# Designing a minibinder for the surface of DinB

The surface covered by this binder combines exposed aromatic side chains, several histidines and scattered charges, spread over helices and the loops between them. It belongs to the damage-inducible protein DinB from Cyanophyceae. The binder is a helical miniprotein of 64 residues that meets it with helix 2, helix 3, their connecting loop and a short tail.

The target sequence, which may be one domain of the protein: MKIAERYIVLASHNQRMNARLFRLVSSLDVASQTEDKGAFFGSILGTLNHIIFGNHFLLTRVRALINRPSPLDAIPPQWDFQPDKQYGASVAELATICADIDQAVCEFVSTLDERDLGKETDDAIPLWALLDQLFQHQTHHRGQATTLLSQCGVDYPSFADVIGTLQGESAPF

The starting binder: MKTDEEYIQEAKDLIEEAEKKGVDSREEKMEYARKLFKIINEGNLVLKMFFSMLMYAASMYGLL

All structures and outcomes here are predicted by a model, and none comes from an experiment. Each step makes one or more substitutions in the parent, meaning the best binder so far, and only an improvement is carried forward.

## The faces of helices 2 and 3

Step 1. If F37Q were made in helix 2, would binding to the target suffer?

Result: Yes, predicted binding would suffer badly. Binder F37 sits among the target's F53, F57, F81 and P83. With glutamine there, the binder can no longer be placed reliably, probably because a polar amide is a poor substitute for a ring in this hydrophobic cluster. F37 stays.

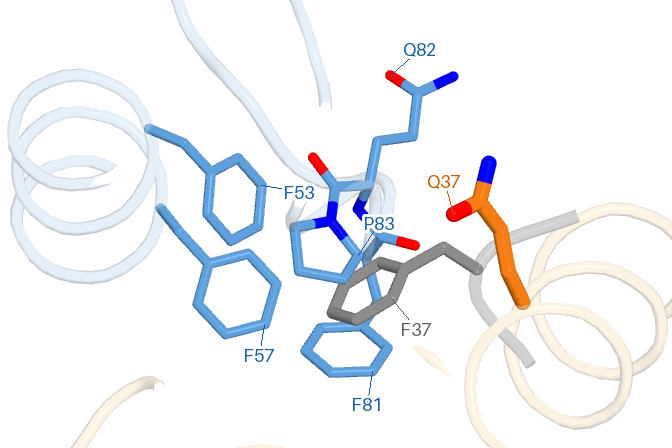
F37Q beside target F53, F57, F81 and P83, with the old side chain in gray, the new one in orange and target residues in blue. In every panel, a dashed line is a polar contact in that particular model; the discussion ignores those that don't recur across predictions.

Step 2. Can you tell whether F51R, in helix 3, improves or worsens binding?

Result: Neither; it looks neutral in the prediction. Binder F51 lies against target R61, I125 and L130, and its backbone hydrogen-bonds to target D123. Arginine keeps that bond and the I125 contact, although neighboring binder S52 loses its own backbone bond to D123. The long arginine chain may replace enough of the ring's packing to break even. The parent is unchanged.

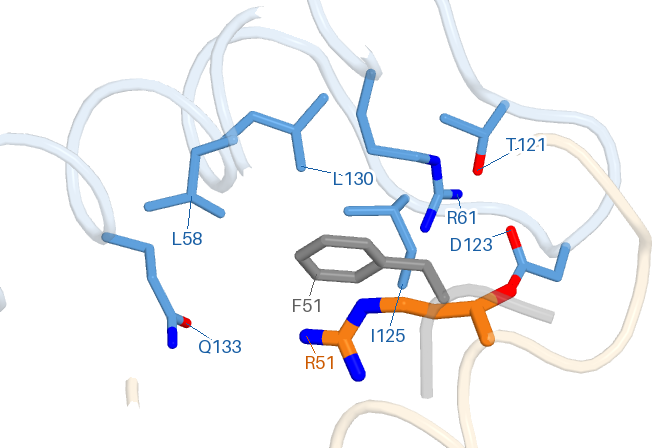
F51R among target R61, D123, I125 and L130.

Step 3. Would D24T, in the loop before helix 2, be a gain or a loss for binding?

Result: A predicted gain, and this design becomes the parent. Neither aspartate nor threonine makes a lasting contact with the target, so the contacts do not explain it. An effect on the binder's own loop shape or charge is possible.

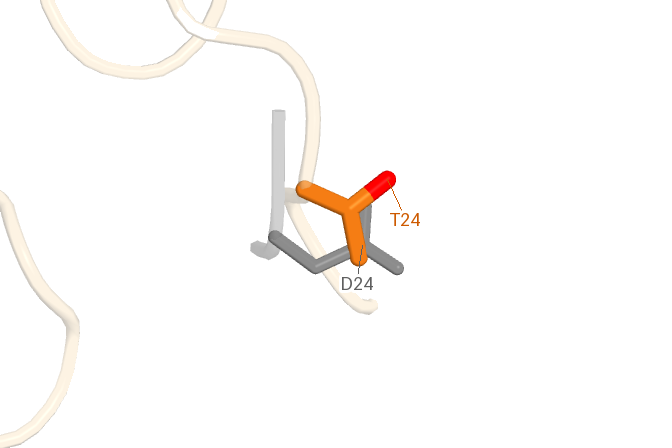
D24T, with no target residue near enough to draw.

Step 4. If R34L were made in helix 2, would binding suffer?

Result: Yes, severely, according to the model. Binder R34 forms a salt bridge with target D84 and a backbone hydrogen bond to target Q82. The leucine variant has no dependable bound arrangement and is set aside. Leucine cannot pair with a carboxylate, which suggests that this target loop needs a polar partner.

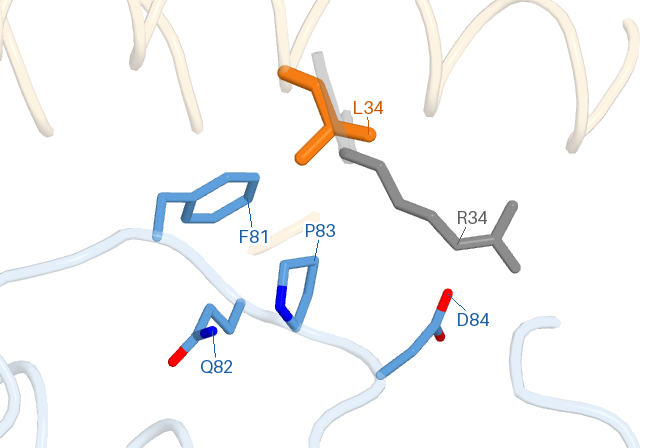
R34L beside target F81, Q82, P83 and D84.

Step 5. Does F51E, in helix 3, improve or worsen binding?

Result: It worsens predicted binding. In this parent, binder F51 rests on target F57 and R61 and bonds through its backbone to target D123. Glutamate touches only target I125, and binder S52 loses both hydrogen bonds to D123. Since arginine is tolerated here, a negative charge near that aspartate is a plausible culprit. F51 remains.

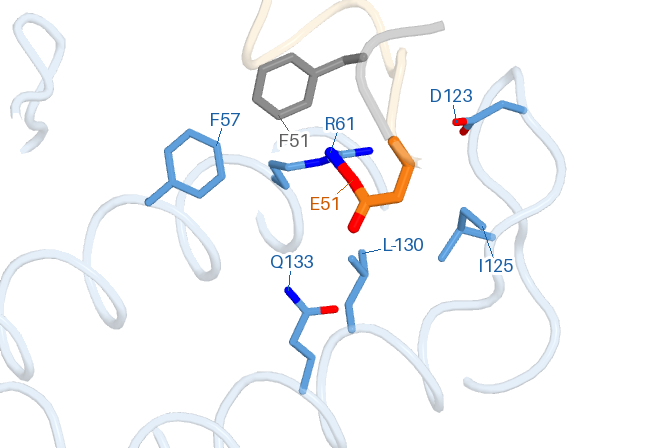
F51E near target F57, R61, D123 and I125.

## The starts of the helices

Step 6. Would R26I, early in helix 2, be a gain or a loss for binding?

Result: A large predicted loss. Binder R26 makes a salt bridge to target D36, lies along target G38 and F40, and hydrogen-bonds to the backbone of target A39. With isoleucine, the model finds no convincing placement for the binder. A short, branched hydrocarbon presumably lacks the reach and the hydrogen-bond donors that suit this loop. R26 stays.

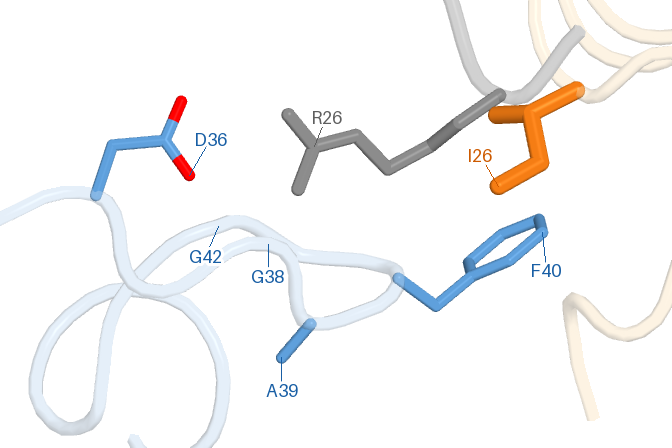
R26I beside target D36, G38, A39 and F40.

Step 7. If F50P were made in the loop just before helix 3, would binding suffer?

Result: No, predicted binding would actually improve, and P50 joins the parent. The phenylalanine only grazes target D123, and proline only grazes target R61 and D123.

The larger changes lie elsewhere. Binder M55 gains contact with target L58, while binder L63 gains packing against target H50 and a backbone hydrogen bond to target H141. In exchange, binder R26 loses its salt bridge, and binder R34 and F37 lose their contacts with target Q82. Proline restricts the backbone, so it may steady the entrance to helix 3.

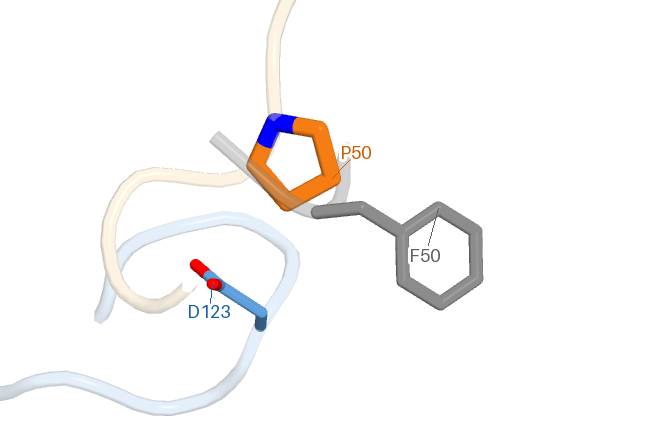
F50P next to target D123.

Step 8. Can you tell whether R26W improves or worsens binding?

Result: It worsens binding in the model and is dropped. Tryptophan still leans on target F40, but lacks the hydrogen bond that arginine now makes to that residue's backbone. Farther away, binder V46 and L47 lose contact with target W79, although the contacts with target Q82 return. Together with R26I, this suggests that hydrophobic bulk cannot replace arginine's flexible, polar reach.

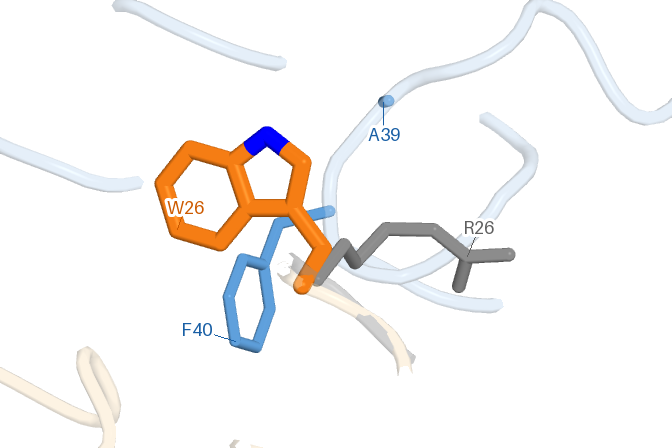
R26W beside target A39 and F40.

Step 9. Would K29R in helix 2, together with F51E in helix 3, be a gain or a loss?

Result: A loss in computed binding, so neither is kept. Binder residue 29 touches target F40 as either lysine or arginine. Binder E51 retains most of the ring's contacts and even forms a salt bridge with target R61, but both it and binder M55 lose target L58. Step 5 makes glutamate the likelier cause, though K29R is not tested alone. A new salt bridge does not guarantee a better design.

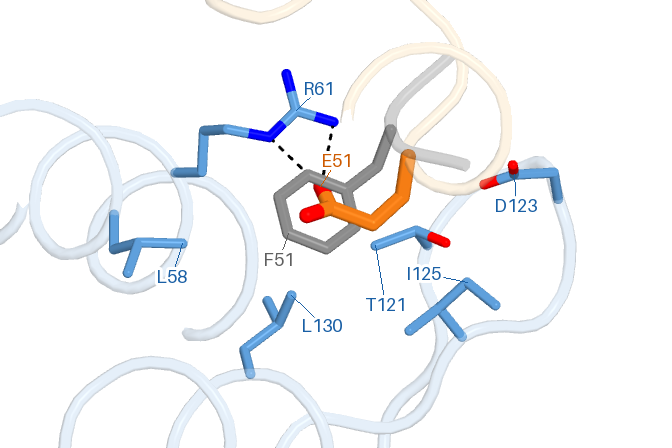
F51E among target L58, R61, D123, I125 and L130.

Step 10. If F51G were made, would binding suffer?

Result: Yes, it is expected to suffer greatly. Glycine preserves the backbone bond to target D123 but gives up all the packing against target L58, R61, I125 and L130. Its flexibility may also loosen helix 3. Across the variants, this site appears to favor a large side chain without negative charge. The parent keeps F51.

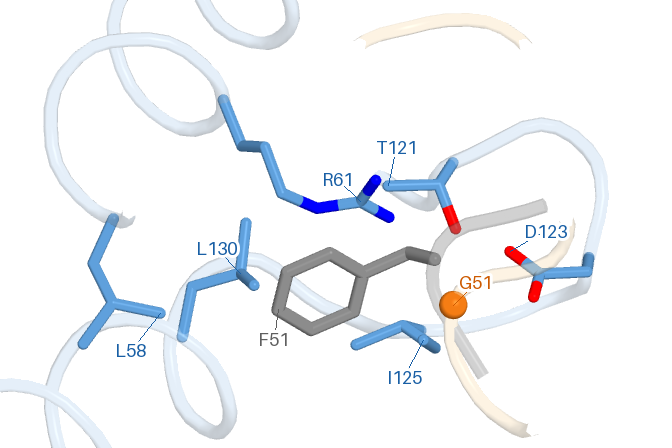
F51G with target L58, R61, D123, I125 and L130.

## The tail and the region around the connecting loop

Step 11. Does L64N, at the binder's C terminus, improve or worsen binding?

Result: Neither; predicted binding is about the same. Leucine's packing against target Q133 gives way to a backbone hydrogen bond to target H140, and binder M55 loses target L58. The chain end seems able to trade one contact for another. The parent retains L64.

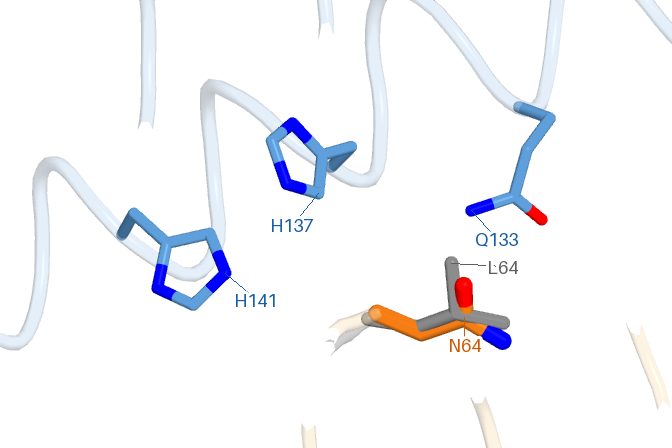
L64N near target Q133, H137 and H141.

Step 12. Would V46T, in the connecting loop, be a gain or a loss?

Result: Neither one, as modelled, so V46 stays. Valine touches target F57, W79 and F81, with a backbone hydrogen bond to target R61. Threonine, similar in shape but more polar, keeps the F81 contact and the bond. The other two aromatic contacts therefore look dispensable.

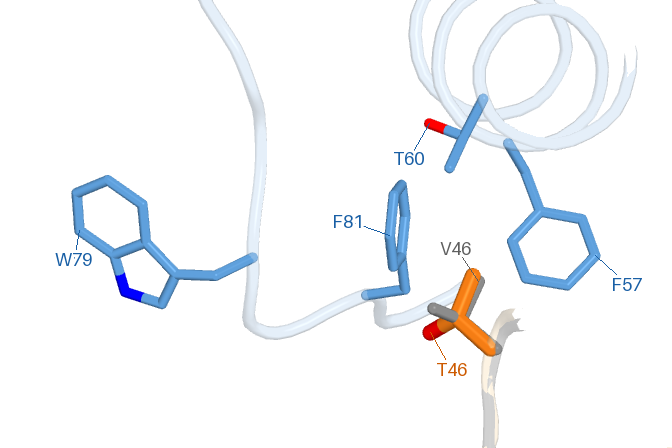
V46T among target F57, T60, W79 and F81.

Step 13. If M53P were made in helix 3, would binding suffer?

Result: Yes, predicted binding would fall sharply. Binder M53 merely brushes target D123, and proline makes no stable contact. Its neighbors are affected, however: binder S52 loses a hydrogen bond to D123, and binder L54 leaves target F57. Unlike P50 in the loop, this proline sits within the helix and may distort it. M53 stays.

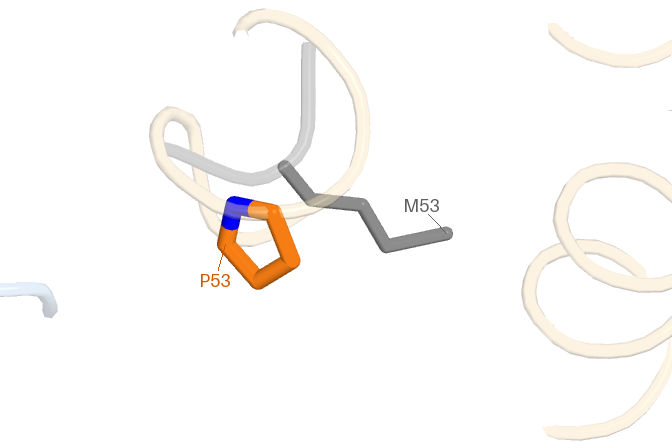
M53P, with no target residue within drawing range.

Step 14. Can you tell whether M49N, in the connecting loop, improves or worsens binding?

Result: It worsens computed binding and is not kept. The backbone of binder M49 hydrogen-bonds to target R61, whereas asparagine lies against target D122 instead. Binder F51 loses target L58, and binder L54 loses target F57. The loop may be shifting and taking helix 3 with it.

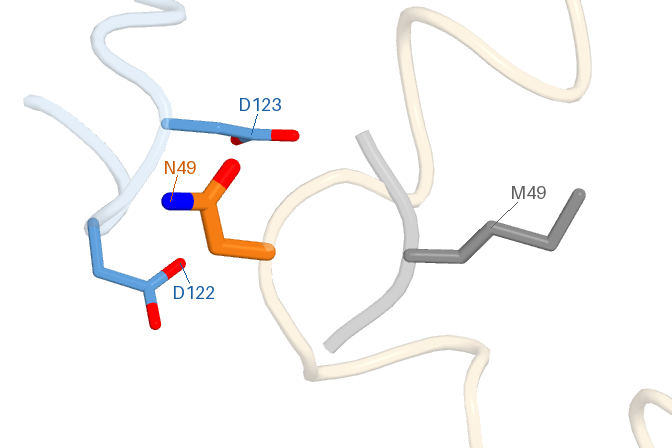
M49N near target D122 and D123, with the old binder overlaid on the new pose.

## Along helix 2 and the far end of helix 3

Step 15. Would R34H in helix 2, together with A58M in helix 3, be a gain or a loss?

Result: A gain in predicted binding, and both enter the parent. Binder H34 replaces the salt bridge to target D84 with a hydrogen bond and packing, and makes a backbone bond to target Q82. Histidine thus offers the polar partner that leucine could not.

Binder A58 has no persistent target contact, but methionine reaches target F53 and F57, the aromatic patch that binder F37 also uses. Some contacts with target W79 and D80 disappear. Either substitution could be responsible for the gain, or both, since neither is tested alone.

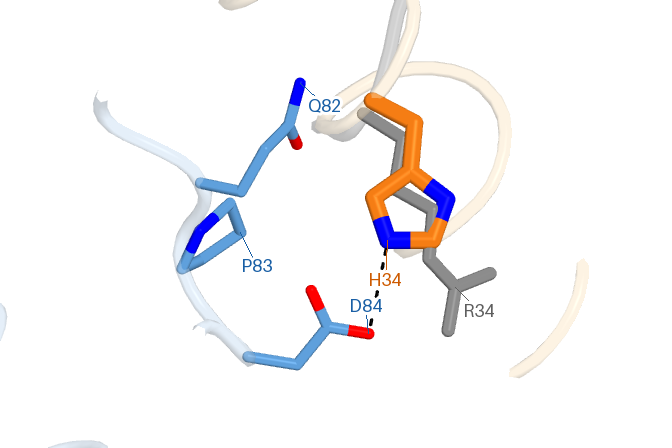
R34H beside target Q82, P83 and D84.

Step 16. If Y61H were made late in helix 3, would binding suffer?

Result: Yes, it is predicted to suffer, and Y61 stays. Both side chains only skim target F40, so the local contacts offer no explanation. Elsewhere, binder L47 loses target R61 and A64, and binder F37 loses target Q82, perhaps reflecting a change in how the binder sits.

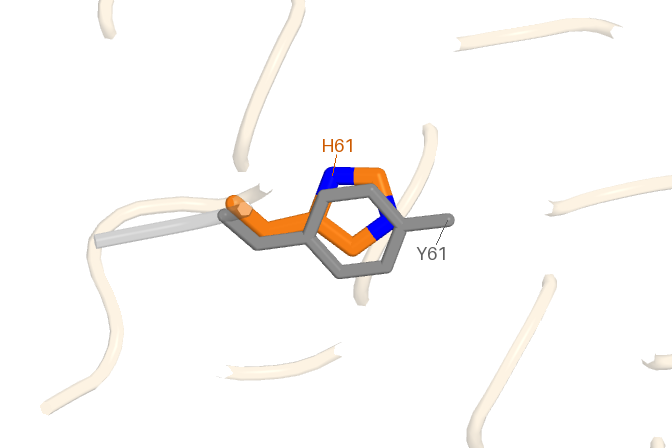
Y61H, with no target residue close enough to show.

## The whole interface

The best design comes from step 15 and carries D24T, R34H, F50P and A58M. It is predicted to bind far better than the starting design, and its interface is modelled with confidence.

Its sequence: MKTDEEYIQEAKDLIEEAEKKGVTSREEKMEYAHKLFKIINEGNLVLKMPFSMLMYAMSMYGLL

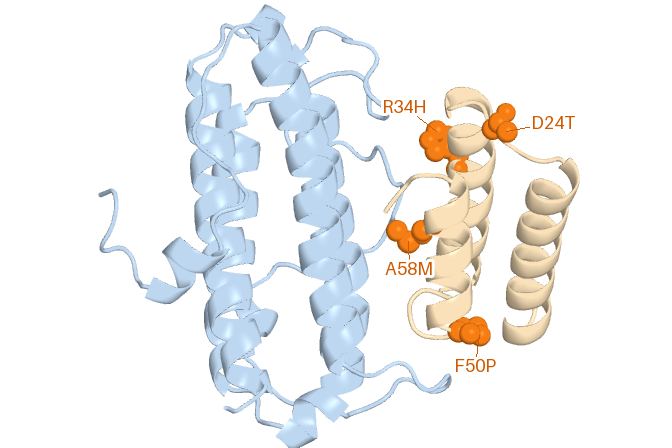
The final complex, with the target in pale blue, the binder in pale orange and the side chains that differ from the start as orange spheres.

The predictions favor hydrophobic cover for the target's F53, F57 and F81, centered on an aromatic ring at binder position 37 and accompanied by binder V46, L54 and M58. Binder position 51 does best with a large side chain, phenylalanine or arginine, against target I125. Around this core, the favored design hydrogen-bonds to target R61 through the connecting loop's backbone, to target D123 through binder F51 and S52, and to the target's histidines through the backbone of binder L63.

Along the target's loops, the predictions prefer polar partners: arginine at binder position 26, beside target F40, and a hydrogen-bonding side chain at position 34, facing target D84. They also favor threonine at binder position 24 and proline at 50, although these make little or no direct contact. Binder positions 46 and 64 tolerate threonine and asparagine, respectively.

The binder changes they disfavor are glutamine at 37, hydrophobic replacements at 26 or 34, glutamate or glycine at 51, asparagine at 49, histidine at 61, and proline within helix 3 at 53.